# Computational design notebook: a minibinder against an alphaproteobacterial toxin

The target is a toxin protein from Alphaproteobacteria; the sequence used may be one domain of it.

Target sequence: MNYRLSAKAEADLIQIYIDGVQDFGVAQAETYQDKIDQTIELIAENPEMARLRDEITPPVRIHPVHAHVIIYLVDDNRMVRILRVRHGRENWPENPIG

Starting binder, 82 residues: MSVAMRRRRLRGTLRAIRISRRKLRKQLKAAKLKATRKKIRKKLRRLRLARRVARAQLRALPGGGGEEEEEEEDEDEEEEED

Predicted complex (target, then binder):
Amino acid sequence: MNYRLSAKAEADLIQIYIDGVQDFGVAQAETYQDKIDQTIELIAENPEMARLRDEITPPVRIHPVHAHVIIYLVDDNRMVRILRVRHGRENWPENPIG
Amino acid sequence: MSVAMRRRRLRGTLRAIRISRRKLRKQLKAAKLKATRKKIRKKLRRLRLARRVARAQLRALPGGGGEEEEEEEDEDEEEEED
Repeated sequence: MNYRLSAKAEADLIQIYIDGVQDFGVAQAETYQDKIDQTIELIAENPEMARLRDEITPPVRIHPVHAHVIIYLVDDNRMVRILRVRHGRENWPENPIG
Repeated sequence: MSVAMRRRRLRGTLRAIRISRRKLRKQLKAAKLKATRKKIRKKLRRLRLARRVARAQLRALPGGGGEEEEEEEDEDEEEEED
């Protein structure tokens, strides 16, 4: 199991948590975060489960989790690099890494 | 969302975080199992980071966040393990 979060992805997760606390309370925010963590671990075990989207610049892989999308790449060493975690309603395809 | 609404939401978030940190610290002192303590520490670390970010966001709003900095001098705050 091998993955790394970018600094922007870490900031995304913190903001998602803050928004969740504001909207639903700490307990629900923790549950949502656990689901994201589980999904990232699934991606790390199956790095190519999502196809590489060559139509996006730069090309990235996308995996949904509830209202968000996990934007990631796999490097030459099979390391999963989580680049961003963005809301699905954002225009992330135009600038996925942001 | 207006600046006033953003300030109000951030203050509410910080209050909720403070309450949760106090409860988790008490639970950590009472917890005996290593796995239970690890879960509580993970939650405390996440709350600590969220508090830092929310405080910074409040300070960045027009008009600043001076009143919220005074509330951070809560005497219940203790050093936490990572």

Every structure and every effect described here was computed, with the effects judged from the predicted binding interface; nothing was measured in a laboratory.

## Ala16Glu + Lys42Gln + Leu49Arg + Val53Leu

This design changed four binder positions in the starting sequence. On helix 1, Ala16 made only slight contact with target Val21 and Val26. On helix 2, Lys42 formed a salt bridge with target Asp37, Leu49 lay against target Ile14, and Val53 lay against target Ile14 and Ile18.

Predicted affinity fell, so the starting design remained the current lead. Glu16 now rested on Val21, while Arg49 and Leu53 kept the hydrophobic contacts of the residues they replaced. Gln42 was left with only a light touch on Asp37, although binder Arg46 gained a salt bridge with target Asp34. Losing the positive charge at 42 may have contributed, since neutral Gln cannot pair with an acid as Lys does, but four mutations changed together and none can be singled out.

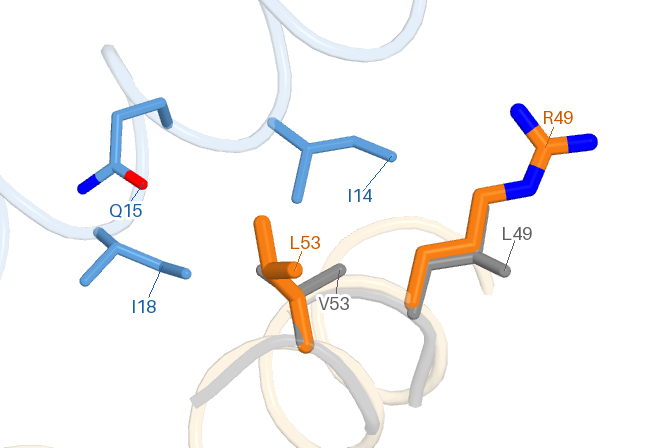
Close-up of Val53Leu and Leu49Arg near target Ile14, Gln15 and Ile18, with the old side chains in gray, the new ones in orange and the target's residues in blue. These views use one predicted model apiece and draw its polar contacts as dashes; a bond that most other predictions lack is treated as absent in the text.

## Ala50Gln

Here a single mutation was made to the starting design. Ala50, on helix 2 of the binder, sat against target Tyr17 and Ile18, one aromatic and one aliphatic residue.

The mutation is predicted to destabilize the complex severely, and the lead did not change. The model no longer settled on a trustworthy placement of the binder, so there are no new contacts to interpret. Because nothing else was altered, the drop belongs to this position. Gln is both larger and more polar than Ala, a likely poor fit for a small space beside hydrophobic side chains.

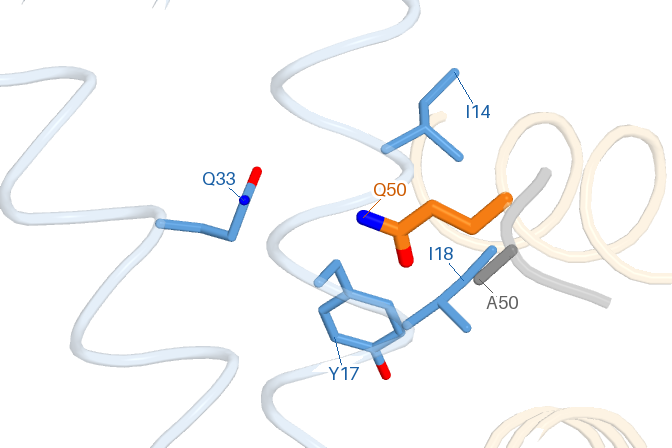
Close-up of Ala50Gln near target Ile14, Tyr17, Ile18 and Gln33.

## Lys42Tyr + Arg46Trp + Ala50Asp

Three helix 2 positions of the starting design changed together. Lys42 paired with target Asp37. Arg46 lay against target Tyr17, Glu30 and Gln33 and formed salt bridges with Glu30 and Asp37. Ala50 again covered Tyr17 and Ile18.

The predicted effect was strongly negative, and the starting design stayed in front. No reliable binding arrangement emerged. The design gave up two positive charges that had faced target acids and put a negative one beside hydrophobic residues; either change could plausibly hurt, and the combination does not separate them.

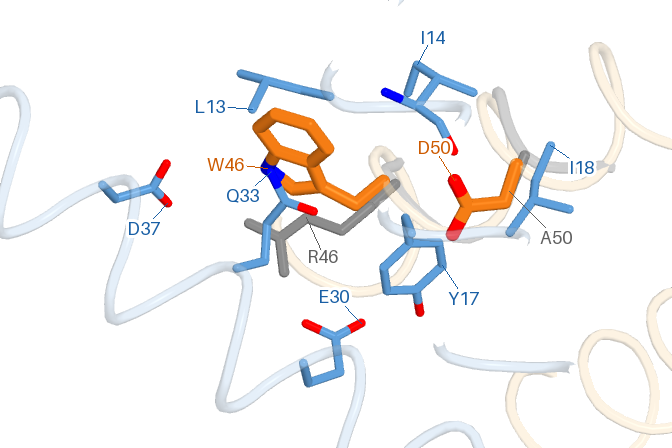
Close-up of Arg46Trp and Ala50Asp, laid onto the earlier design's pose, near target Leu13, Ile14, Tyr17, Ile18, Glu30, Gln33 and Asp37.

## Arg9Glu + Ser20Thr + Lys43Thr + Ala50Leu

This set was also built on the starting design. On helix 1, Arg9 contacted and hydrogen-bonded to target Gln22 and formed a salt bridge with target Asp23, while Ser20 touched target Val26. On helix 2, Lys43 lay along target Glu30, and Ala50 met Tyr17 and Ile18.

Predicted affinity dropped sharply, and none of the four mutations was kept. The binder's position could not be predicted with confidence. One possible contributor is charge: Glu9 would repel Asp23 where Arg9 had attracted it. Leu50 was hydrophobic, unlike the earlier Gln and Asp, yet its design fared no better, which leaves size as a possible problem at that position.

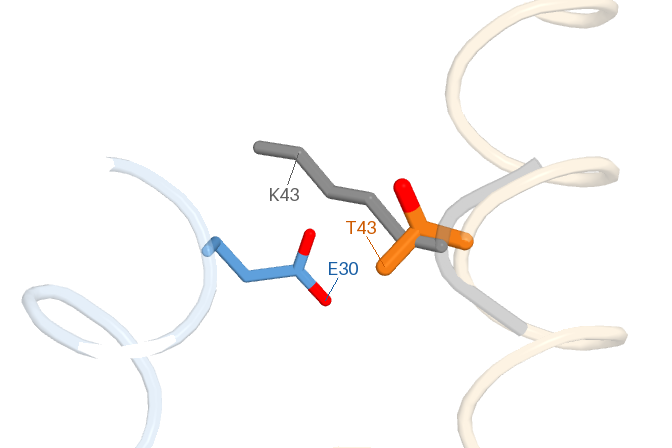
Close-up of Lys43Thr, laid onto the earlier design's pose, near target Glu30.

## Ala54Leu

One residue of the starting design was replaced. Ala54, on helix 2, came only lightly into contact with target Ile18.

Predicted affinity rose, and Ala54Leu was carried forward as the current lead. Leu54 rested firmly against Ile18, and Arg46 also gained contact with target Ile14, although Arg9 lost its salt bridge with Asp23. The likely reason is the added hydrophobic surface that Leu offers to Ile18. As the only mutation, it can be credited with the gain.

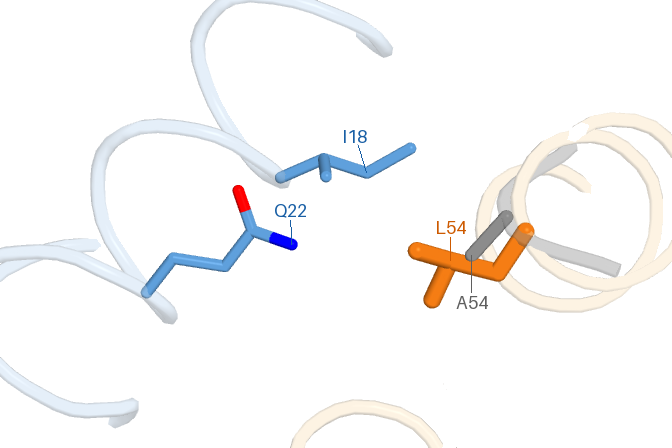
Close-up of Ala54Leu near target Ile18 and Gln22.

## Arg9Lys + Thr13Asn + Arg46Met

These mutations were added to the lead containing Leu54. Arg9 lay against target Gln22. Thr13 touched target Val21 and Gln22 and hydrogen-bonded to Gln22. Arg46 contacted Ile14, Tyr17 and Gln33 and held a salt bridge with Glu30.

The design is predicted to be much weaker, so the lead was unchanged. Lys9 hydrogen-bonded to the backbone of Gln22, and Asn13 did the same with Val21 while also resting on it. Met46 kept Ile14 and Tyr17 but lost Gln33 and the salt bridge. The whole binder shifted: Leu54 moved from Ile18 to Gln22, Ala50 lost Ile18, Ala16 reached Val26, and Gln57 hydrogen-bonded to Gln22. Met cannot replace the charge of Arg46, which may be part of the cause, though the three mutations remain entangled.

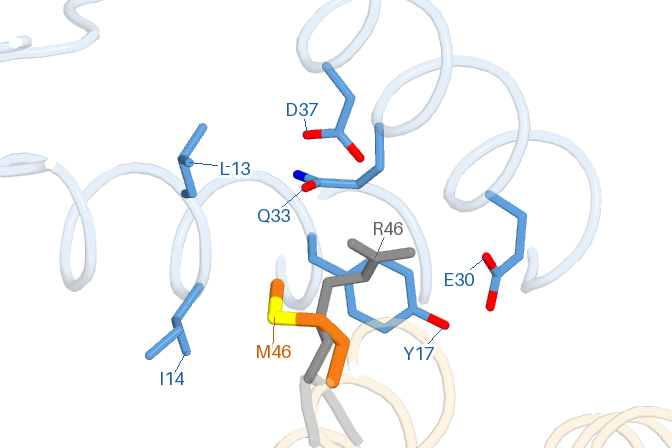
Close-up of Arg46Met near target Leu13, Ile14, Tyr17, Glu30, Gln33 and Asp37.

## Ala16Arg + Arg46Lys + Leu49Met

Three positions of the Leu54 lead changed. Ala16 had slight contact with Val21 and Val26, Arg46 met Ile14, Tyr17 and Gln33 with a salt bridge to Glu30, and Leu49 covered Ile14.

Predicted affinity again fell by a large margin, and the lead held. Arg16 contacted Val21 and hydrogen-bonded to its backbone, and Met49 still covered Ile14. Lys46 touched Ile14 and hydrogen-bonded to Gln33, but it lost both Tyr17 and the salt bridge with Glu30. Lys carries the same charge as Arg on a differently shaped side chain, so positive charge alone may not be enough at position 46; the other two mutations prevent a firm conclusion.

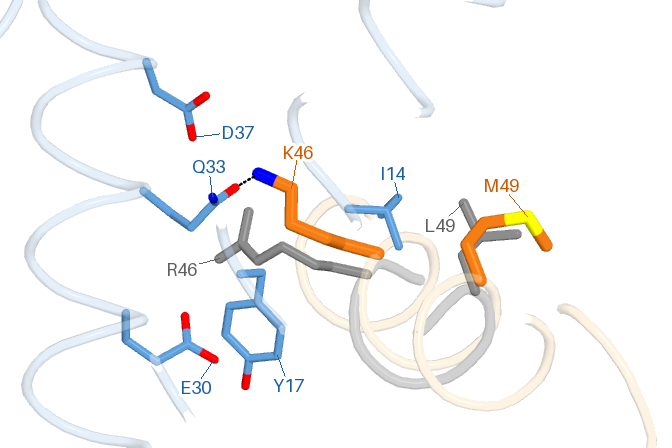
Close-up of Arg46Lys and Leu49Met near target Ile14, Tyr17, Glu30, Gln33 and Asp37.

## Arg9His + Leu10Thr + Val53Met

The next set altered both helices of the same lead. Arg9 lay against Gln22, Leu10 brushed the same target residue, and Val53 contacted Ile18.

The predicted effect was negative, though less drastic than in the previous design, and the lead stood. His9 kept its contact with Gln22. Thr10 had no steady target contact. Met53 reached both Ile14 and Ile18, while Ala50 lost Tyr17. The extra reach of Met53 did not compensate, and the contacts do not show which mutation was responsible.

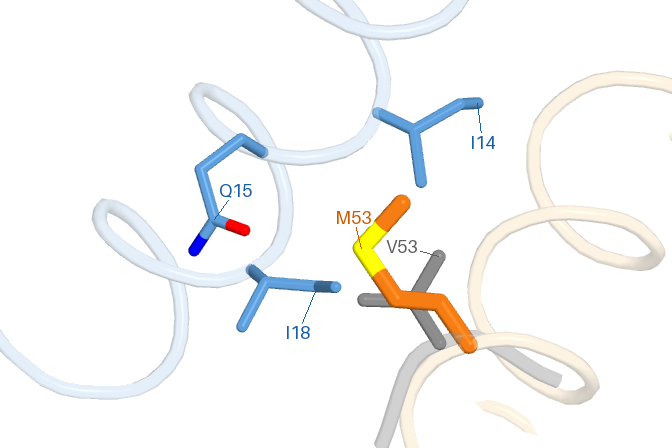
Close-up of Val53Met near target Ile14, Gln15 and Ile18.

## Lys42Tyr + Lys43Asn + Ala50Met + Val53Leu

All four mutations fell on helix 2 of the Leu54 lead. Lys42 formed a salt bridge with Asp37, Lys43 had slight contact with target Glu30 and Asp34, Ala50 sat on Tyr17 and Ile18, and Val53 rested against Ile18.

This combination is predicted to destabilize the complex badly, and it was not adopted. The model gave no dependable placement. Two positive charges near target acids were gone, and position 50 carried a much larger residue; both are plausible contributors, but neither was tested alone here.

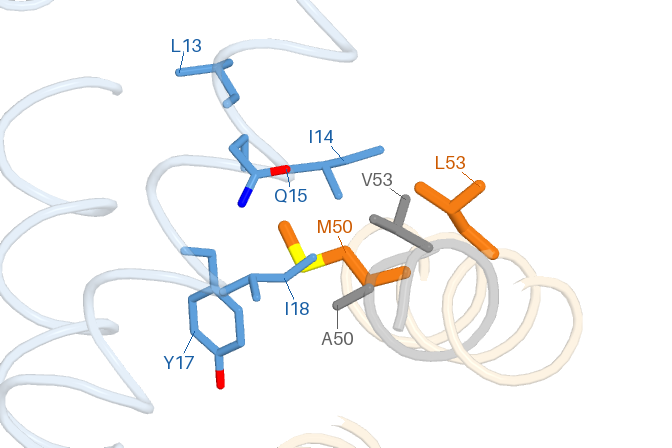
Close-up of Ala50Met and Val53Leu near target Leu13, Ile14, Gln15, Tyr17 and Ile18.

## Arg9Gln + Leu24Gln + Lys38Arg + Leu49Arg

Four positions of the Leu54 lead were changed. Arg9 lay against Gln22 and Leu49 against Ile14, whereas Leu24 on helix 1 and Lys38 on helix 2 had no steady contact with the target.

Predicted affinity rose, and all four mutations joined Leu54 in the new lead. Gln9 and Arg49 kept their predecessors' contacts, and Gln24 and Arg38 still met nothing steadily. Elsewhere, Arg45 lost a salt bridge with target Glu10, and Arg46 lost Ile14. The listed contacts therefore do not explain the gain. Leu49Arg had also appeared in a design that fell, so its effect cannot be read in isolation.

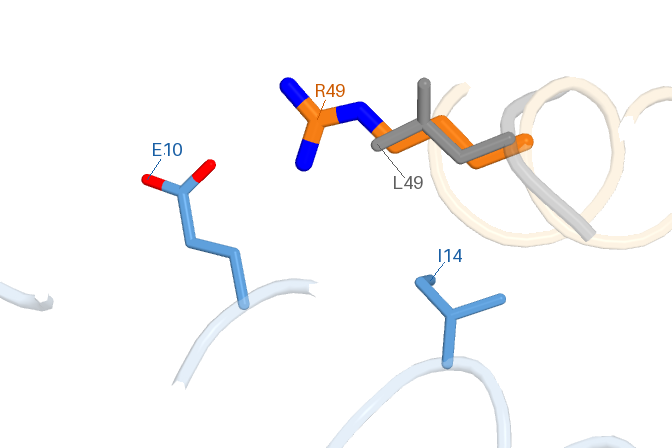
Close-up of Leu49Arg near target Glu10 and Ile14.

## Lys42Ala + Lys43His + Arg46Met + Ala50Met

This set replaced four helix 2 residues of the new lead. Lys42 paired with Asp37, Lys43 lay against Glu30, Arg46 met Tyr17 and Gln33 and formed salt bridges with Glu30 and Asp37, and Ala50 covered Tyr17 and Ile18.

The predicted loss was large, and the lead was retained. No credible binding arrangement was found. Removing Lys42 and Arg46 stripped away positive charge opposite Glu30 and Asp37, a likely contributor, but the enlarged residue at 50 is an equally live suspect.

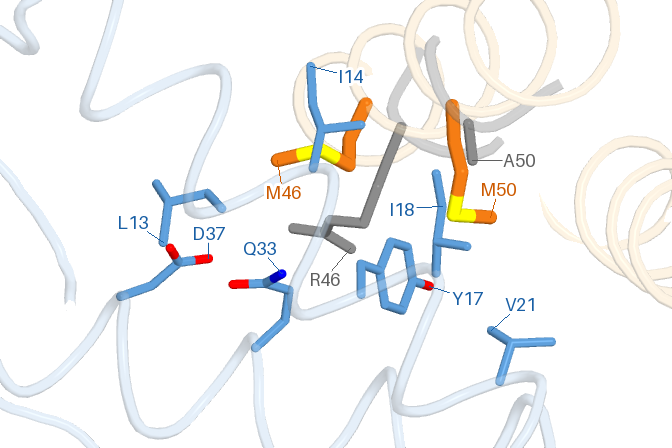
Close-up of Arg46Met and Ala50Met near target Leu13, Ile14, Tyr17, Ile18, Val21, Gln33 and Asp37.

## Ala16Ile + Ser20Phe + Arg49Met + Leu54Phe

Here the mutations were spread across both helices of the lead. Ala16 made light contact with Val21 and Val26, Ser20 touched Val26, Arg49 lay on Ile14, and Leu54 rested on Ile18.

Predicted affinity fell steeply, and the lead stayed as it was. Yet hydrophobic contact had grown: Ile16 met Val26, Phe20 met Val26 and Ala27, and Phe54 spread over Ile18, Val21 and Gln22, while Met49 kept Ile14. Lys43 even gained a salt bridge with Asp34. In exchange, Gln9 lost Gln22, and Thr13 lost both Val21 and its hydrogen bond to Gln22. The added bulk may have disturbed the helix 1 contacts, although no one mutation can be blamed.

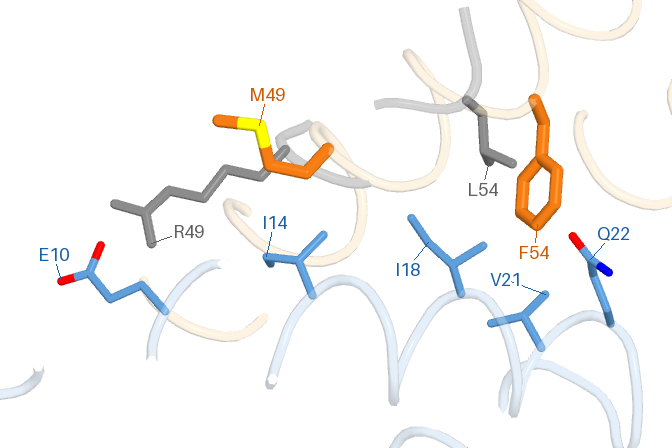
Close-up of Leu54Phe and Arg49Met near target Glu10, Ile14, Ile18, Val21 and Gln22.

## Ala16Leu + Ser20Ala + Ala50Leu

Three small residues of the lead were altered. Ala16 had slight contact with Val21 and Val26, Ser20 touched Val26, and Ala50 sat against Tyr17 and Ile18.

The design is predicted to bind far less well, and nothing was carried forward. The binder could not be placed reliably. Leu50 matches the hydrophobic character of its neighbors, so its size is the more likely difficulty there, with the caveat that positions 16 and 20 changed too.

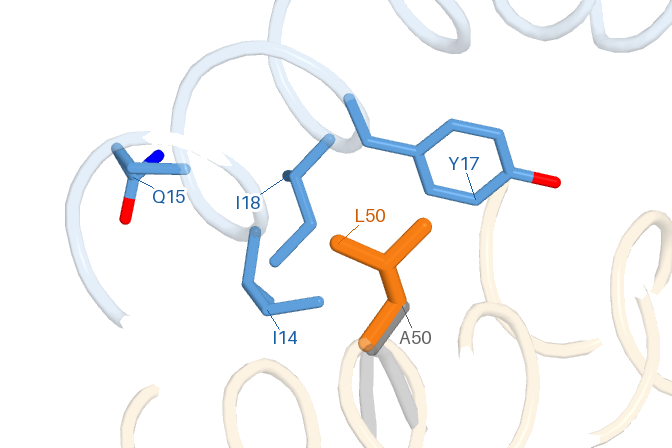
Close-up of Ala50Leu, laid onto the earlier design's pose, near target Ile14, Gln15, Tyr17 and Ile18.

## Ala16Met

This design isolated position 16 on helix 1, where Ala touched target Val21 and Val26 only slightly.

Predicted affinity was essentially unchanged, and the lead kept Ala16. Met16 made fuller contact with Val21, which suits a hydrophobic side chain, but that contact brought no clear benefit.

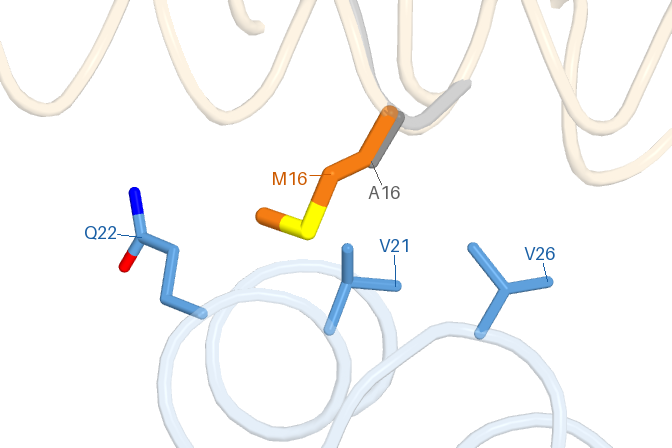
Close-up of Ala16Met near target Val21, Gln22 and Val26.

## Leu10Val + Thr13Phe + Arg46Ile + Ala50Val

Four positions of the lead changed. Leu10 brushed Gln22; Thr13 contacted Val21 and Gln22 and hydrogen-bonded to the latter; Arg46 met Tyr17 and Gln33 with salt bridges to Glu30 and Asp37; and Ala50 covered Tyr17 and Ile18.

The predicted effect was heavily negative, leaving the lead in place. The model offered no trustworthy complex. Ile46 cannot form the salt bridges of Arg46, and Phe13 cannot form a side-chain hydrogen bond, so polar interactions were probably lost, but the separate contributions are unknown.

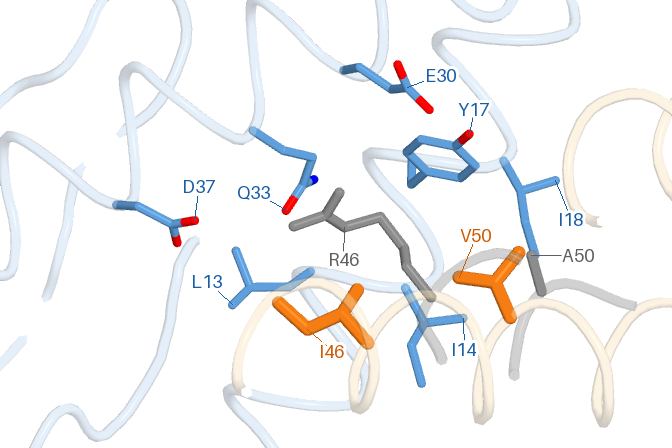
Close-up of Arg46Ile and Ala50Val near target Leu13, Ile14, Tyr17, Ile18, Glu30, Gln33 and Asp37.

## Arg46Ser

Only position 46 changed in this design. In the lead, Arg46 lay against Tyr17 and Gln33 and formed salt bridges with Glu30 and Asp37.

The single mutation is predicted to weaken the complex greatly, and Arg46 was kept. Ser46 retained only a faint contact with Gln33. A short, uncharged side chain most likely cannot replace either the reach or the charge of Arg, and here no other mutation clouds the result.

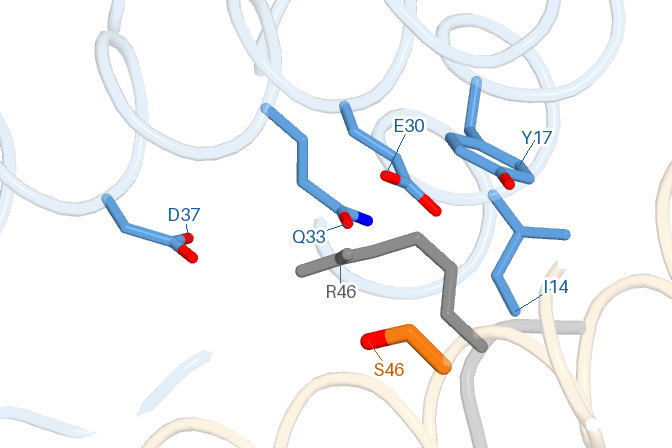
Close-up of Arg46Ser near target Ile14, Tyr17, Glu30, Gln33 and Asp37.

## Ser20His + Leu47Gly + Gly65Ala

This design changed one residue on each helix of the lead and one in a loop. Ser20 touched Val26, Leu47 lay against Tyr17, and Gly65 had no steady target contact.

Predicted affinity rose, and all three mutations entered the lead. His20 met both Val26 and Glu30, Gly47 kept only a trace of contact with Tyr17, and Ala65 still touched nothing steadily. Around them, binder Ile17 gained Tyr17 and Val21, and Gln24 gained a hydrogen bond to Glu30, while Val53 lost Ile14. The smaller residue at 47 may have let helix 1 share Tyr17, but the three mutations were not tested separately.

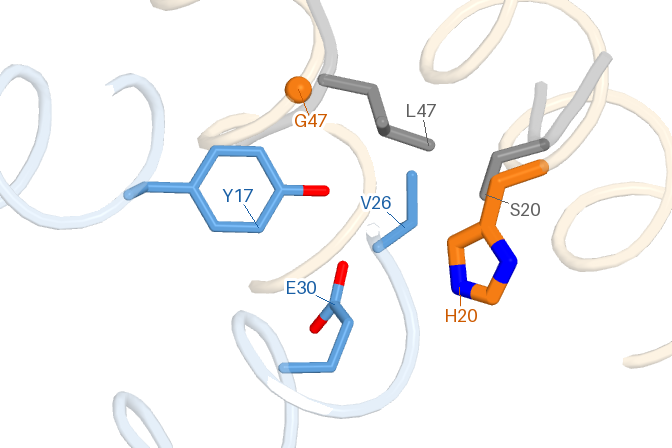
Close-up of Ser20His and Leu47Gly near target Tyr17, Val26 and Glu30.

## The overall best design

The last lead is the best of the series, with predicted affinity far above that of the starting design. It carries Arg9Gln, Ser20His, Leu24Gln, Lys38Arg, Leu47Gly, Leu49Arg, Ala54Leu and Gly65Ala.

Final binder: MSVAMRRRQLRGTLRAIRIHRRKQRKQLKAAKLKATRRKIRKKLRRGRRARRVLRAQLRALPGGAGEEEEEEEDEDEEEEED

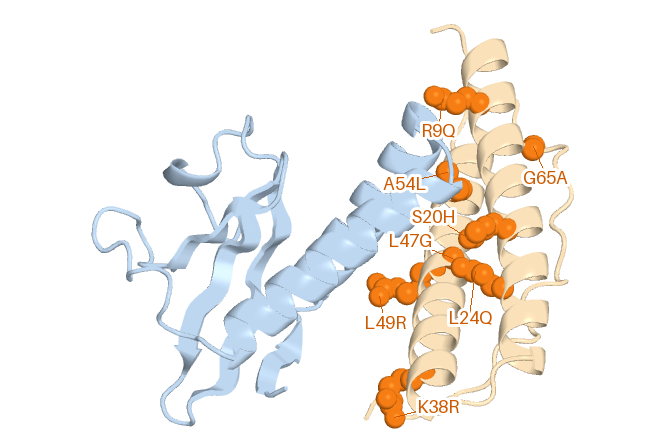
The whole final complex, with the target in pale blue, the binder in pale orange and the side chains that differ from the start as orange spheres.

## What this target wants from a binder

The predictions favor a two-helix binder that combines positive charge with closely fitted hydrophobic contact. Binder Arg46 is central, meeting target Ile14, Tyr17 and Gln33 and forming salt bridges with Glu30 and Asp37. Ser alone at this position caused a large predicted loss, and designs with Trp, Met, Lys or Ile there also fell, though alongside other mutations. Lys42 and Lys43 pair with Asp37 and Asp34. Keeping them positive is favored, but their replacements were never tested alone.

Position 50 should stay small. Ala fits against Tyr17 and Ile18; Gln alone was strongly unfavorable, and every design with Asp, Leu, Met or Val there also fell sharply. Position 54 favors Leu, which improved the prediction on its own by covering Ile18. Phe there appeared only in a losing combination, so more bulk is not a safe extension. Val53 also rests on Ile18, and no design replacing it improved.

On helix 1, Thr13 is worth keeping for its contacts with Val21 and Gln22, although its replacements were tested only in combinations. Position 16 tolerates Ala or Met about equally. Gln9, His20 and Gln24 suit the final arrangement, as do Gly47 and Arg49, which contacts Ile14 and pairs with Glu10. These five arrived in groups, so their individual value remains uncertain.

The predictions advise against removing positive charge opposite the target's acids, crowding position 50, or adding hydrophobic bulk for its own sake.